Engineer: The target is a helix-turn-helix transcriptional regulator from Comamonadaceae.

Target sequence: MSIRVTIKTPDRPEGPKRAQDSGTFGQMVRKERIALGKTQDDLAHAVGTRRQTIADLERGKNVGSHIVFATLGALGKLVEITDARPDAESMRKMLAGLDNG

Starting antibody Fv, numbered sequentially along the heavy (HC) and light (LC) chains: VH: EVQLLESGGGLVQPGGSLRLSCAASGFTISEEDMSWVRQAPGKGLELVSDIANKFYGSATYYSDSVKDRFTISRDDSKNTLYLQMNSLRAEDTAVYYCTVPLDISDDYWGQGTLVTVSS VL: DIQLTQSPSSLSASVGDRVTITCRASQSVKHRTANWLHWYQQKPGKAPKLLIYRASSLQSGVPSRFSGSGSGTDFTLTISSLQPEDFATYYCQHNYYGLFTFGGGTKVEIK

Here is the predicted structure of the unmutated complex.
Amino acid sequence: MSIRVTIKTPDRPEGPKRAQDSGTFGQMVRKERIALGKTQDDLAHAVGTRRQTIADLERGKNVGSHIVFATLGALGKLVEITDARPDAESMRKMLAGLDNG
Amino acid sequence: EVQLLESGGGLVQPGGSLRLSCAASGFTISEEDMSWVRQAPGKGLELVSDIANKFYGSATYYSDSVKDRFTISRDDSKNTLYLQMNSLRAEDTAVYYCTVPLDISDDYWGQGTLVTVSS
Amino acid sequence: DIQLTQSPSSLSASVGDRVTITCRASQSVKHRTANWLHWYQQKPGKAPKLLIYRASSLQSGVPSRFSGSGSGTDFTLTISSLQPEDFATYYCQHNYYGLFTFGGGTKVEIK
């Protein structure tokens, strides 16, 4: 019988959905790796690189672009180049927040 | 090398306050989720509180038993995690551990610090 | 809310015995391709030590006499030949998105 206090998921914020810098990108990669139940060693083996290279990627450090694409491939993910500007819906939400002062 | 060093435990009266510290080395605490876990004498392990990494806005969680009495925080310049414990009760008596799950298989725990709440 | 029920709460065994401990989750702890169920060993006065992660993966430095099995809601920790250093309390743990739940523990004592 459990005597523990637990929290209901998802109290924690979902985190970033898009990345505009290597730090945010690295954390998104880490989230996906962990969700698949893979260690950094597991992912490094799948990519054909060293664990430290995966660790560097996840920390937003400098790694080769071929490592980025291979890692995304191993995670079943891809890169899409898109406009960084907010869309109309995001702009409306941002402006509505300012008006609710 | 990853190390976690808890301090600040001791004997305190009911209603008193205590601040626990967890000095971390070998990683940057703002980039990791970290937790406080306690164990009452002769009892099992209980999650007390956690703080999410900075990419999740450093969101905090508190178990119902400590909510509104305890505050988790960190000081990035000192690489140190804190647990401020107010309005202490006898049932808060436990060994308190700080923990960090750097990876699924790389789970690190400190040695624990004892908090005793007794008249 | 996920609750973990361990069985037995305690047991007595001799060196060389095969020991089996079970953990039942109130709902599935399998997410995507992994079972988010871990096993810890704790000796008096020490912090818990990870033995098995993701139900069946042996942590580095843990002797091969330890093994884990199960999926979804029913999990088992097995010690194939109990050694003197294995007398301890064992916990199962679920950890997903900051949700920590520990089982009540199983104390393994010398007979």
């Amino acid at each position: 019988m459990s005597i523990r206090v637990t929290i209901k998921t998802p109290d924690r914020p979902e985190g970033p959905k898009r990345a505009q810098d290597s730090g945010t990108f690295g954390q998104m990669v880490r989230k996906e790796r962990i969700a698949l139940g893979k260690t950094q060693d597991d992912l490094a083996h799948a990519v054909g690189t060293r664990r430290q290279t995966i660790a560097d990627l996840e920390r937003g450090k400098n790694v080769g672009s071929h490592i980025v694409f291979a890692t995304l491939g191993a995670l079943g993910k891809l890169v899409e180049i898109t406009d960084a500007r907010p869309d109309a819906e995001s702009m409306r939400k941002m402006l509505a927040g300012l008006d609710n002062g | 090398e990853v190390q976690l060093l808890e301090s600040g435990g001791g004997l305190v009266q009911p209603g008193g306050s205590l601040r626990l510290s967890c000095a971390a080395s070998g990683f940057t605490i703002s980039e990791e989720d970290m937790s406080w876990v306690r164990q009452a004498p002769g009892k099992g392990l209980e999650l007390v509180s956690d703080i999410a990494n900075k990419f999740y806005g450093s969101a905090t969680y508190y178990s119902d038993s400590v909510k509104d009495r305890f505050t988790i925080s960190r000081d990035d310049s000192k690489n140190t995690l804190y647990l401020q414990m107010n309005s202490l009760r006898a049932e808060d008596t436990a060994v308190y551990y700080c923990t960090v799950p750097l990876d699924i298989s790389d789970d690190y725990w400190g040695q624990g610090t004892l908090v005793t709440v007794s008249s | 809310d996920i609750q973990l029920t361990q069985s037995p709460s305690s047991l007595s065994a001799s060196v060389g015995d095969r020991v089996t401990i079970t953990c039942r989750a109130s709902q599935s702890v399998k997410h995507r391709t992994a079972n988010w169920l871990h096993w810890y060993q704790q000796k008096p006065g020490k912090a818990p030590k990870l033995l098995i992660y993701r139900a069946s993966s042996l942590q580095s430095g843990v002797p091969s006499r330890f093994s884990g099995s199960g999926s979804g809601t029913d999990f088992t920790l097995t010690i194939s030949s109990l050694q003197p250093e294995d007398f301890a309390t064992y916990y199962c743990q679920h950890n997903y998105y900051g949700l920590f739940t520990f089982g009540g523990g199983t104390k393994v004592e010398i007979k």

Analyst: Every structure and outcome here is predicted by a model, and none is measured.

Engineer: What happens in the first trial, HC Asp103Asn/LC Arg32Ala?

Analyst: It ranks worse than the start. The mutations remove charges from CDR-H3 and CDR-L1, but neither design is placed reliably on the target, so contacts cannot explain the result.

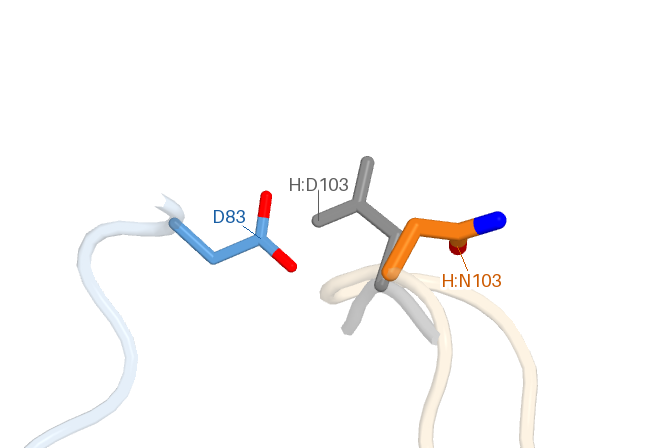
HC Asp103Asn near target Asp83, with the old binder overlaid on the new pose, the old side chain gray, the new one orange and target residues blue. Only one of the repeated predictions is pictured each time, with dashes for its possible hydrogen bonds; the text counts only contacts that most of the models share.

Engineer: And HC Phe55Tyr/LC Phe100Leu?

Analyst: The ranking is about the same. CDR-H2 gains a hydroxyl and CDR-L3 loses a ring, yet the binding mode stays uncertain. We keep the start.

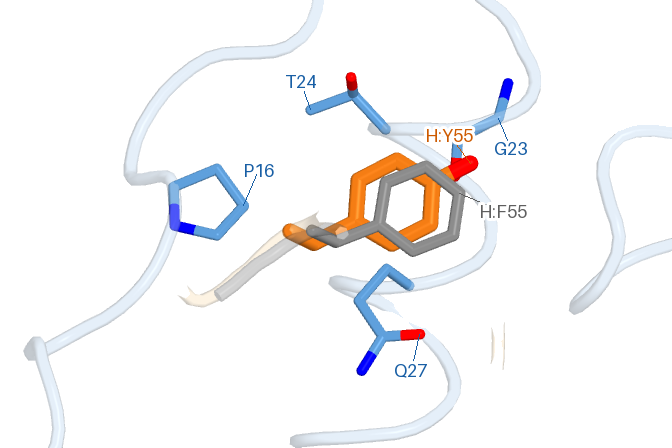
HC Phe55Tyr with target Pro16, Gly23, Thr24 and Gln27.

Engineer: What about HC Asp103Asn alone?

Analyst: That ranks worse. Asparagine has nearly the same shape as aspartate, so the negative charge may matter, though there is no dependable pose to show why.

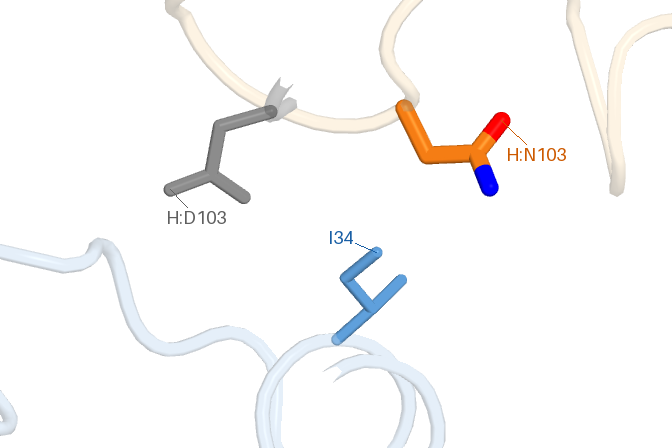
HC Asp103Asn near target Ile34, with the old binder overlaid on the new pose.

Engineer: How does LC Trp36Phe fare?

Analyst: It is predicted to bind better and becomes the running best. A credible pose emerges, with this framework residue against target Ile7 and Gly37. The smaller ring may fit where tryptophan is too bulky, but the earlier pose is too uncertain to confirm that.

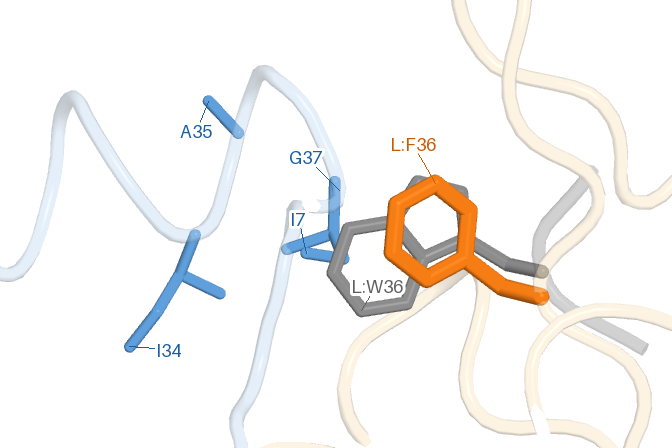
LC Trp36Phe with target Ile7, Ile34, Ala35 and Gly37.

Engineer: Building on that, HC Phe55Ile/LC Tyr97Trp?

Analyst: The pair ranks worse. In the running best, HC Phe55 rests against target Pro16 and Gln27, and LC Tyr97 against target Lys8 and Pro10. With one ring removed and the other enlarged, the pose becomes unreliable. Either change could be responsible.

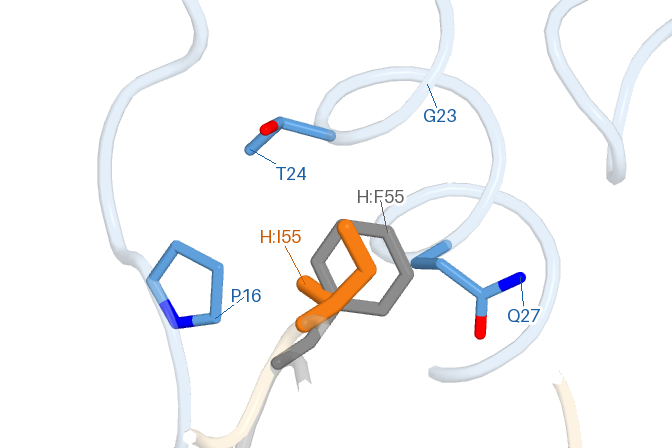
HC Phe55Ile with target Pro16, Gly23, Thr24 and Gln27.

Engineer: And LC Phe100Leu by itself?

Analyst: It ranks level, so we leave it behind. The phenylalanine only grazes target Arg4, and leucine has no consistent partner. As the binder moves, LC Phe36 loses target Ile7, and LC Tyr97 loses target Lys8 and Pro10. LC Arg32 gains a salt bridge to target Glu32 but nears the positive target Lys77. These changes may roughly cancel.

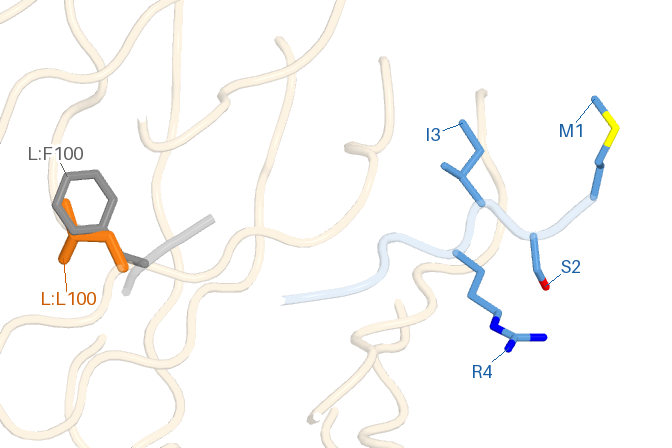
LC Phe100Leu with target Met1, Ser2, Ile3 and Arg4.

Engineer: What does HC Asp103Asn/LC Gly98Leu do?

Analyst: It ranks far worse. In the running best, HC Asp103 forms a salt bridge with target Arg33, touches Thr39 and hydrogen-bonds to the Gln40 backbone. LC Gly98 makes a backbone-to-backbone hydrogen bond with target Lys8. The mutant has no trustworthy pose. Losing the charge fits the earlier setback with asparagine alone, while leucine might obstruct the close backbone approach. Their shares cannot be separated.

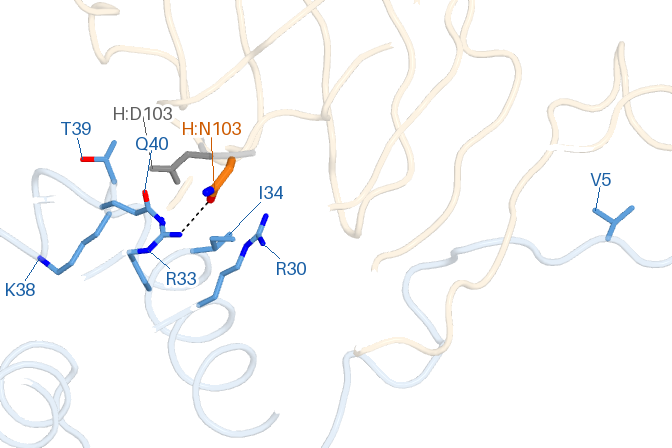
HC Asp103Asn with target residues including Arg33, Thr39 and Gln40.

Engineer: Next is HC Ser105Asp/LC Leu99Pro.

Analyst: This ranks better, and both mutations carry forward. In CDR-H3, serine only brushes target Thr39, whereas aspartate sits against it and forms a salt bridge with target Arg51. The binder resettles, so HC Asp103 also reaches that arginine, LC His31 meets target Ala35 and LC Phe36 meets target Val5, while HC Ile104 leaves target Lys38. Charge pairing is a plausible cause. LC position 99 makes no lasting contact with either side chain, but proline could help by stiffening CDR-L3.

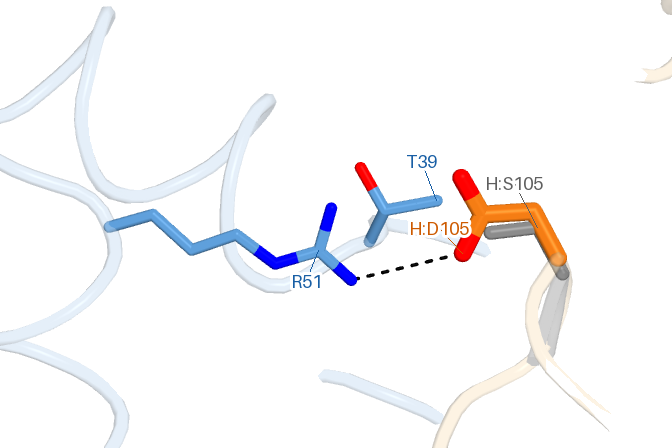
HC Ser105Asp with target Thr39 and Arg51.

Engineer: How about HC Glu31Ile/Phe55Tyr?

Analyst: Predicted binding improves, making this the running best. In CDR-H1, Glu31 has a salt bridge to target Arg59; isoleucine instead lies against that arginine and hydrogen-bonds through its backbone to target Arg30. HC Tyr55 keeps the ring's contacts with target Gly23 and Gln27 and adds Thr24.

In the adjusted pose, HC Glu32 also loses its bridge to target Arg59. However, HC Tyr56 gains target Glu14, HC Pro101 gains target Ser2, and LC Asn95 hydrogen-bonds to the target Ile3 backbone. The broader fit may outweigh the lost charge pairs, though neither mutation can take sole credit.

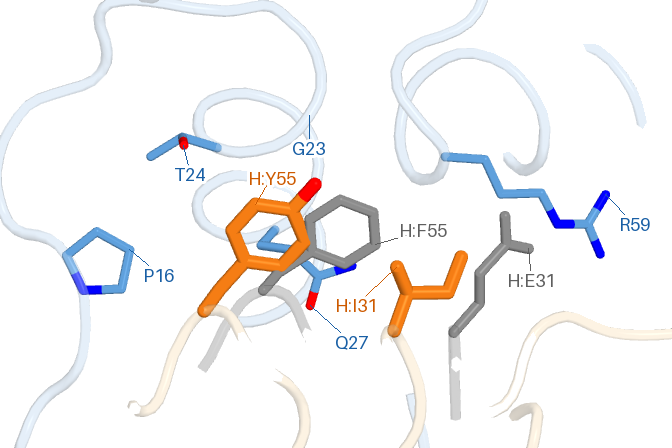
HC Glu31Ile/Phe55Tyr with target Pro16, Gly23, Thr24, Gln27 and Arg59.

Engineer: What follows from HC Tyr56Leu/Asp106Tyr?

Analyst: The design ranks far worse and can no longer be placed with confidence. Before mutation, HC Tyr56 covers target Glu14 and Gly15, and HC Asp106 is just within reach of target Arg51. Leucine may cover that loop poorly, or a bulky neutral residue may disturb the acidic CDR-H3.

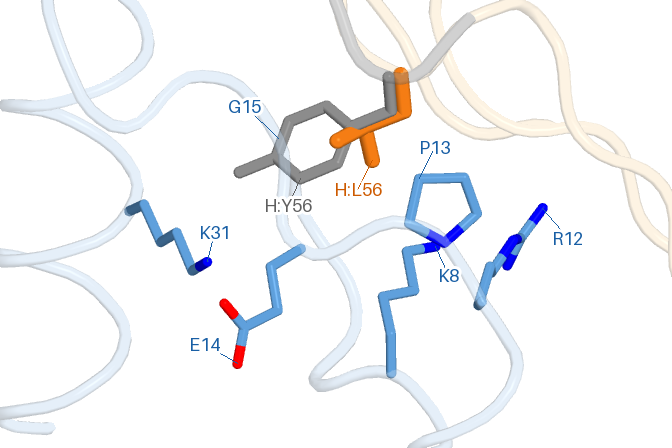
HC Tyr56Leu with target residues including Arg12, Pro13, Glu14 and Gly15.

Engineer: And HC Tyr55Thr/Pro101Ile?

Analyst: That is predicted to bind worse. Threonine keeps target Gln27 but trades Gly23 and Thr24 for Pro16. In CDR-H3, isoleucine keeps target Arg4, exchanges Ser2 for Val5 and adds a hydrogen bond from its backbone to Arg30. LC Asn95 loses its hold on target Ile3. Both the missing ring and the added bulk are possible causes.

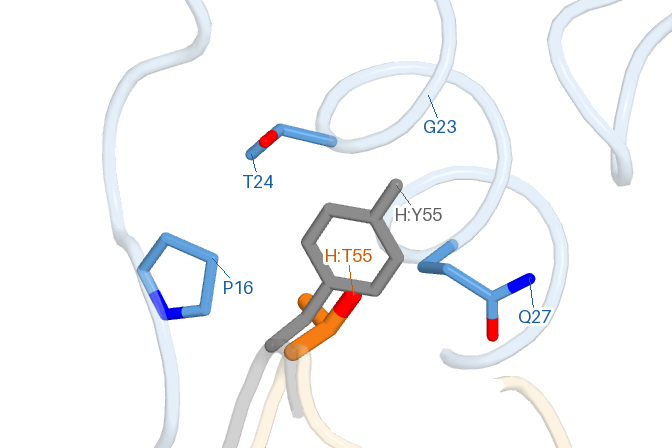
HC Tyr55Thr with target Pro16, Gly23, Thr24 and Gln27.

Engineer: What about HC Pro101Ala?

Analyst: It ranks better and is carried forward. Proline touches target Ser2 and Arg4, while alanine touches Ile3 and Arg4, and HC Asp33 picks up target Ser2. A smaller, less constrained residue may let the target's N-terminal segment settle more comfortably.

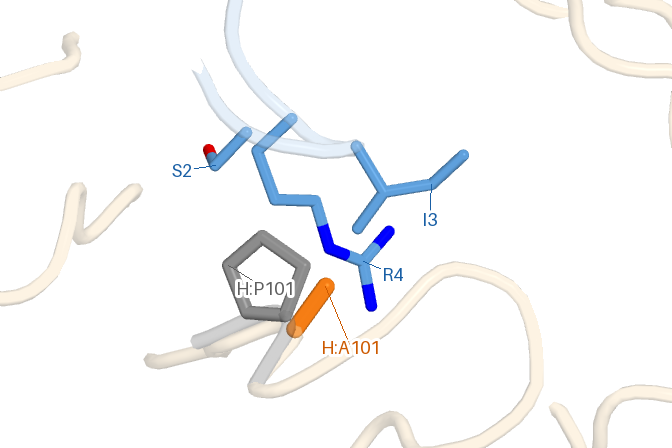
HC Pro101Ala with target Ser2, Ile3 and Arg4.

Engineer: How does HC Tyr55His/Ile104Tyr compare?

Analyst: It ranks worse than the running best. Histidine retains target Gly23, Thr24 and Gln27. At HC 104, tyrosine keeps target Gly37 and Lys38 but swaps Ile3 for Ile34, hydrogen-bonding to the latter's backbone. HC Ala101 also loses target Arg4. The larger side chain may disturb the N-terminal segment, although histidine could contribute despite having the same neighbors.

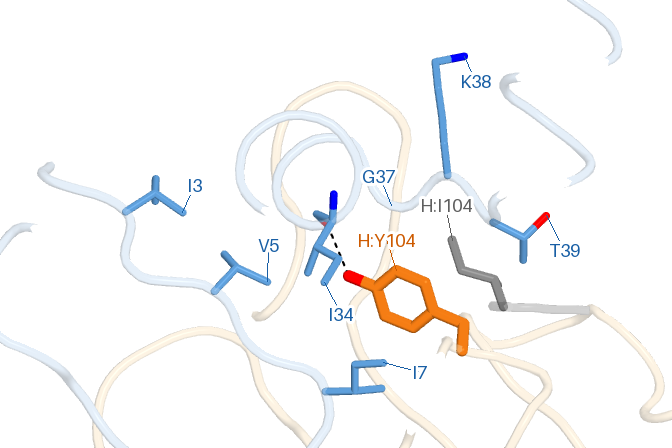
HC Ile104Tyr with target residues including Ile3, Ile34, Gly37 and Lys38.

Engineer: And HC Asp107Asn?

Analyst: Predicted binding is essentially unchanged, so the aspartate stays. Its CDR-H3 salt bridge to target Arg4 disappears with the mutation, as does the bridge from HC Asp50 to target Arg12. HC Asp33 loses target Ser2, HC Tyr56 trades target Met1 for Arg12, and LC Asn95 gains target Val5. Either the new contacts compensate or these bridges contribute little.

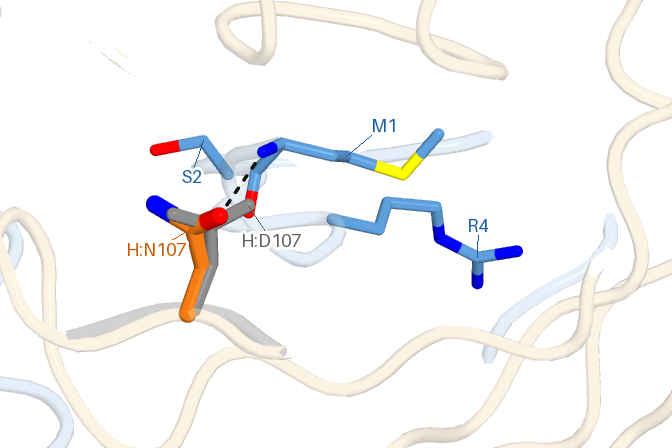
HC Asp107Asn with target Met1, Ser2 and Arg4.

Engineer: What about HC Tyr108Trp?

Analyst: It ranks about the same and is not kept. This CDR-H3 tyrosine only skims target Arg4, and tryptophan finds no regular partner. HC Thr99 loses some contact with that arginine too. The position seems too peripheral for a larger ring to help.

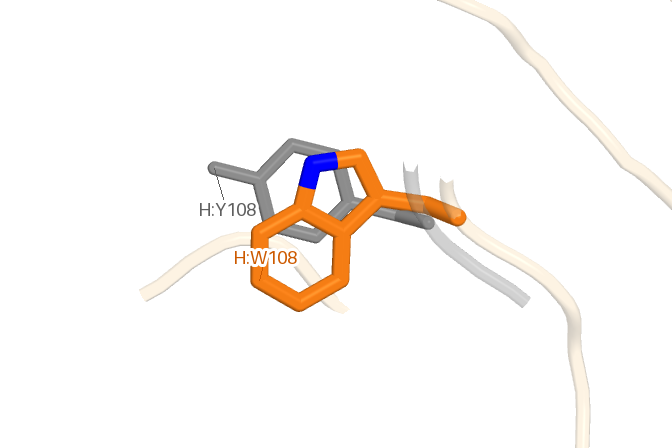
HC Tyr108Trp, with no target residue close enough to be drawn.

Engineer: Which design is best overall?

Analyst: The one carrying HC Glu31Ile/Phe55Tyr/Pro101Ala/Ser105Asp and LC Trp36Phe/Leu99Pro. It ranks far better than the start, with a confidently predicted interface.

Its sequence is: VH: EVQLLESGGGLVQPGGSLRLSCAASGFTISIEDMSWVRQAPGKGLELVSDIANKYYGSATYYSDSVKDRFTISRDDSKNTLYLQMNSLRAEDTAVYYCTVALDIDDDYWGQGTLVTVSS VL: DIQLTQSPSSLSASVGDRVTITCRASQSVKHRTANFLHWYQQKPGKAPKLLIYRASSLQSGVPSRFSGSGSGTDFTLTISSLQPEDFATYYCQHNYYGPFTFGGGTKVEIK

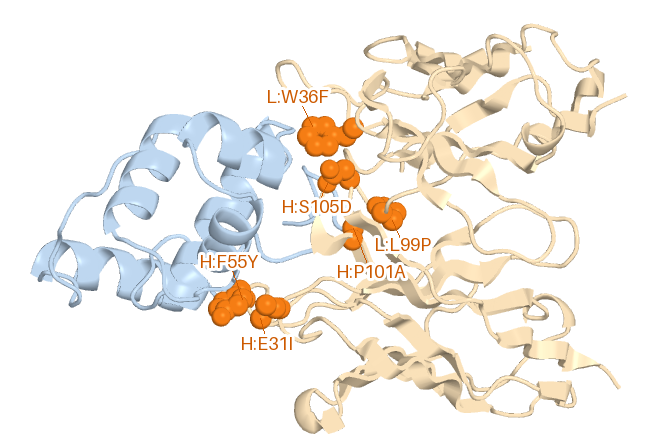
The final complex, with the target pale blue, the binder pale orange and side chains that differ from the start as orange spheres.

Engineer: So what does this target want from a binder?

Analyst: The predictions favor acidic side chains facing its helical arginines. HC Asp103 pairs with target Arg33 and Arg51, and HC Asp105 with Arg51. HC Glu32 pairs with target Arg30 and, once again in the final design, Arg59, beside the nonpolar HC Ile31. The charge at HC 107 appears dispensable.

They also favor a close fit along the target's N-terminal segment: a small alanine at HC 101 against target Ile3 and Arg4, phenylalanine rather than tryptophan at LC 36 against target Ile7 and Ile34, and LC Tyr96 and Gly98 bonding to the target backbone around Lys8. HC Tyr55 covers target Gly23, Thr24 and Gln27, and HC Tyr56 covers target Glu14 and Gly15.

The clearest thing to avoid is neutralizing HC Asp103. Replacing the tyrosines at HC 55 and 56, or adding bulk at HC 101, 104 and 106 or LC 97 and 98, also looks unfavorable, though that evidence comes only from paired mutations.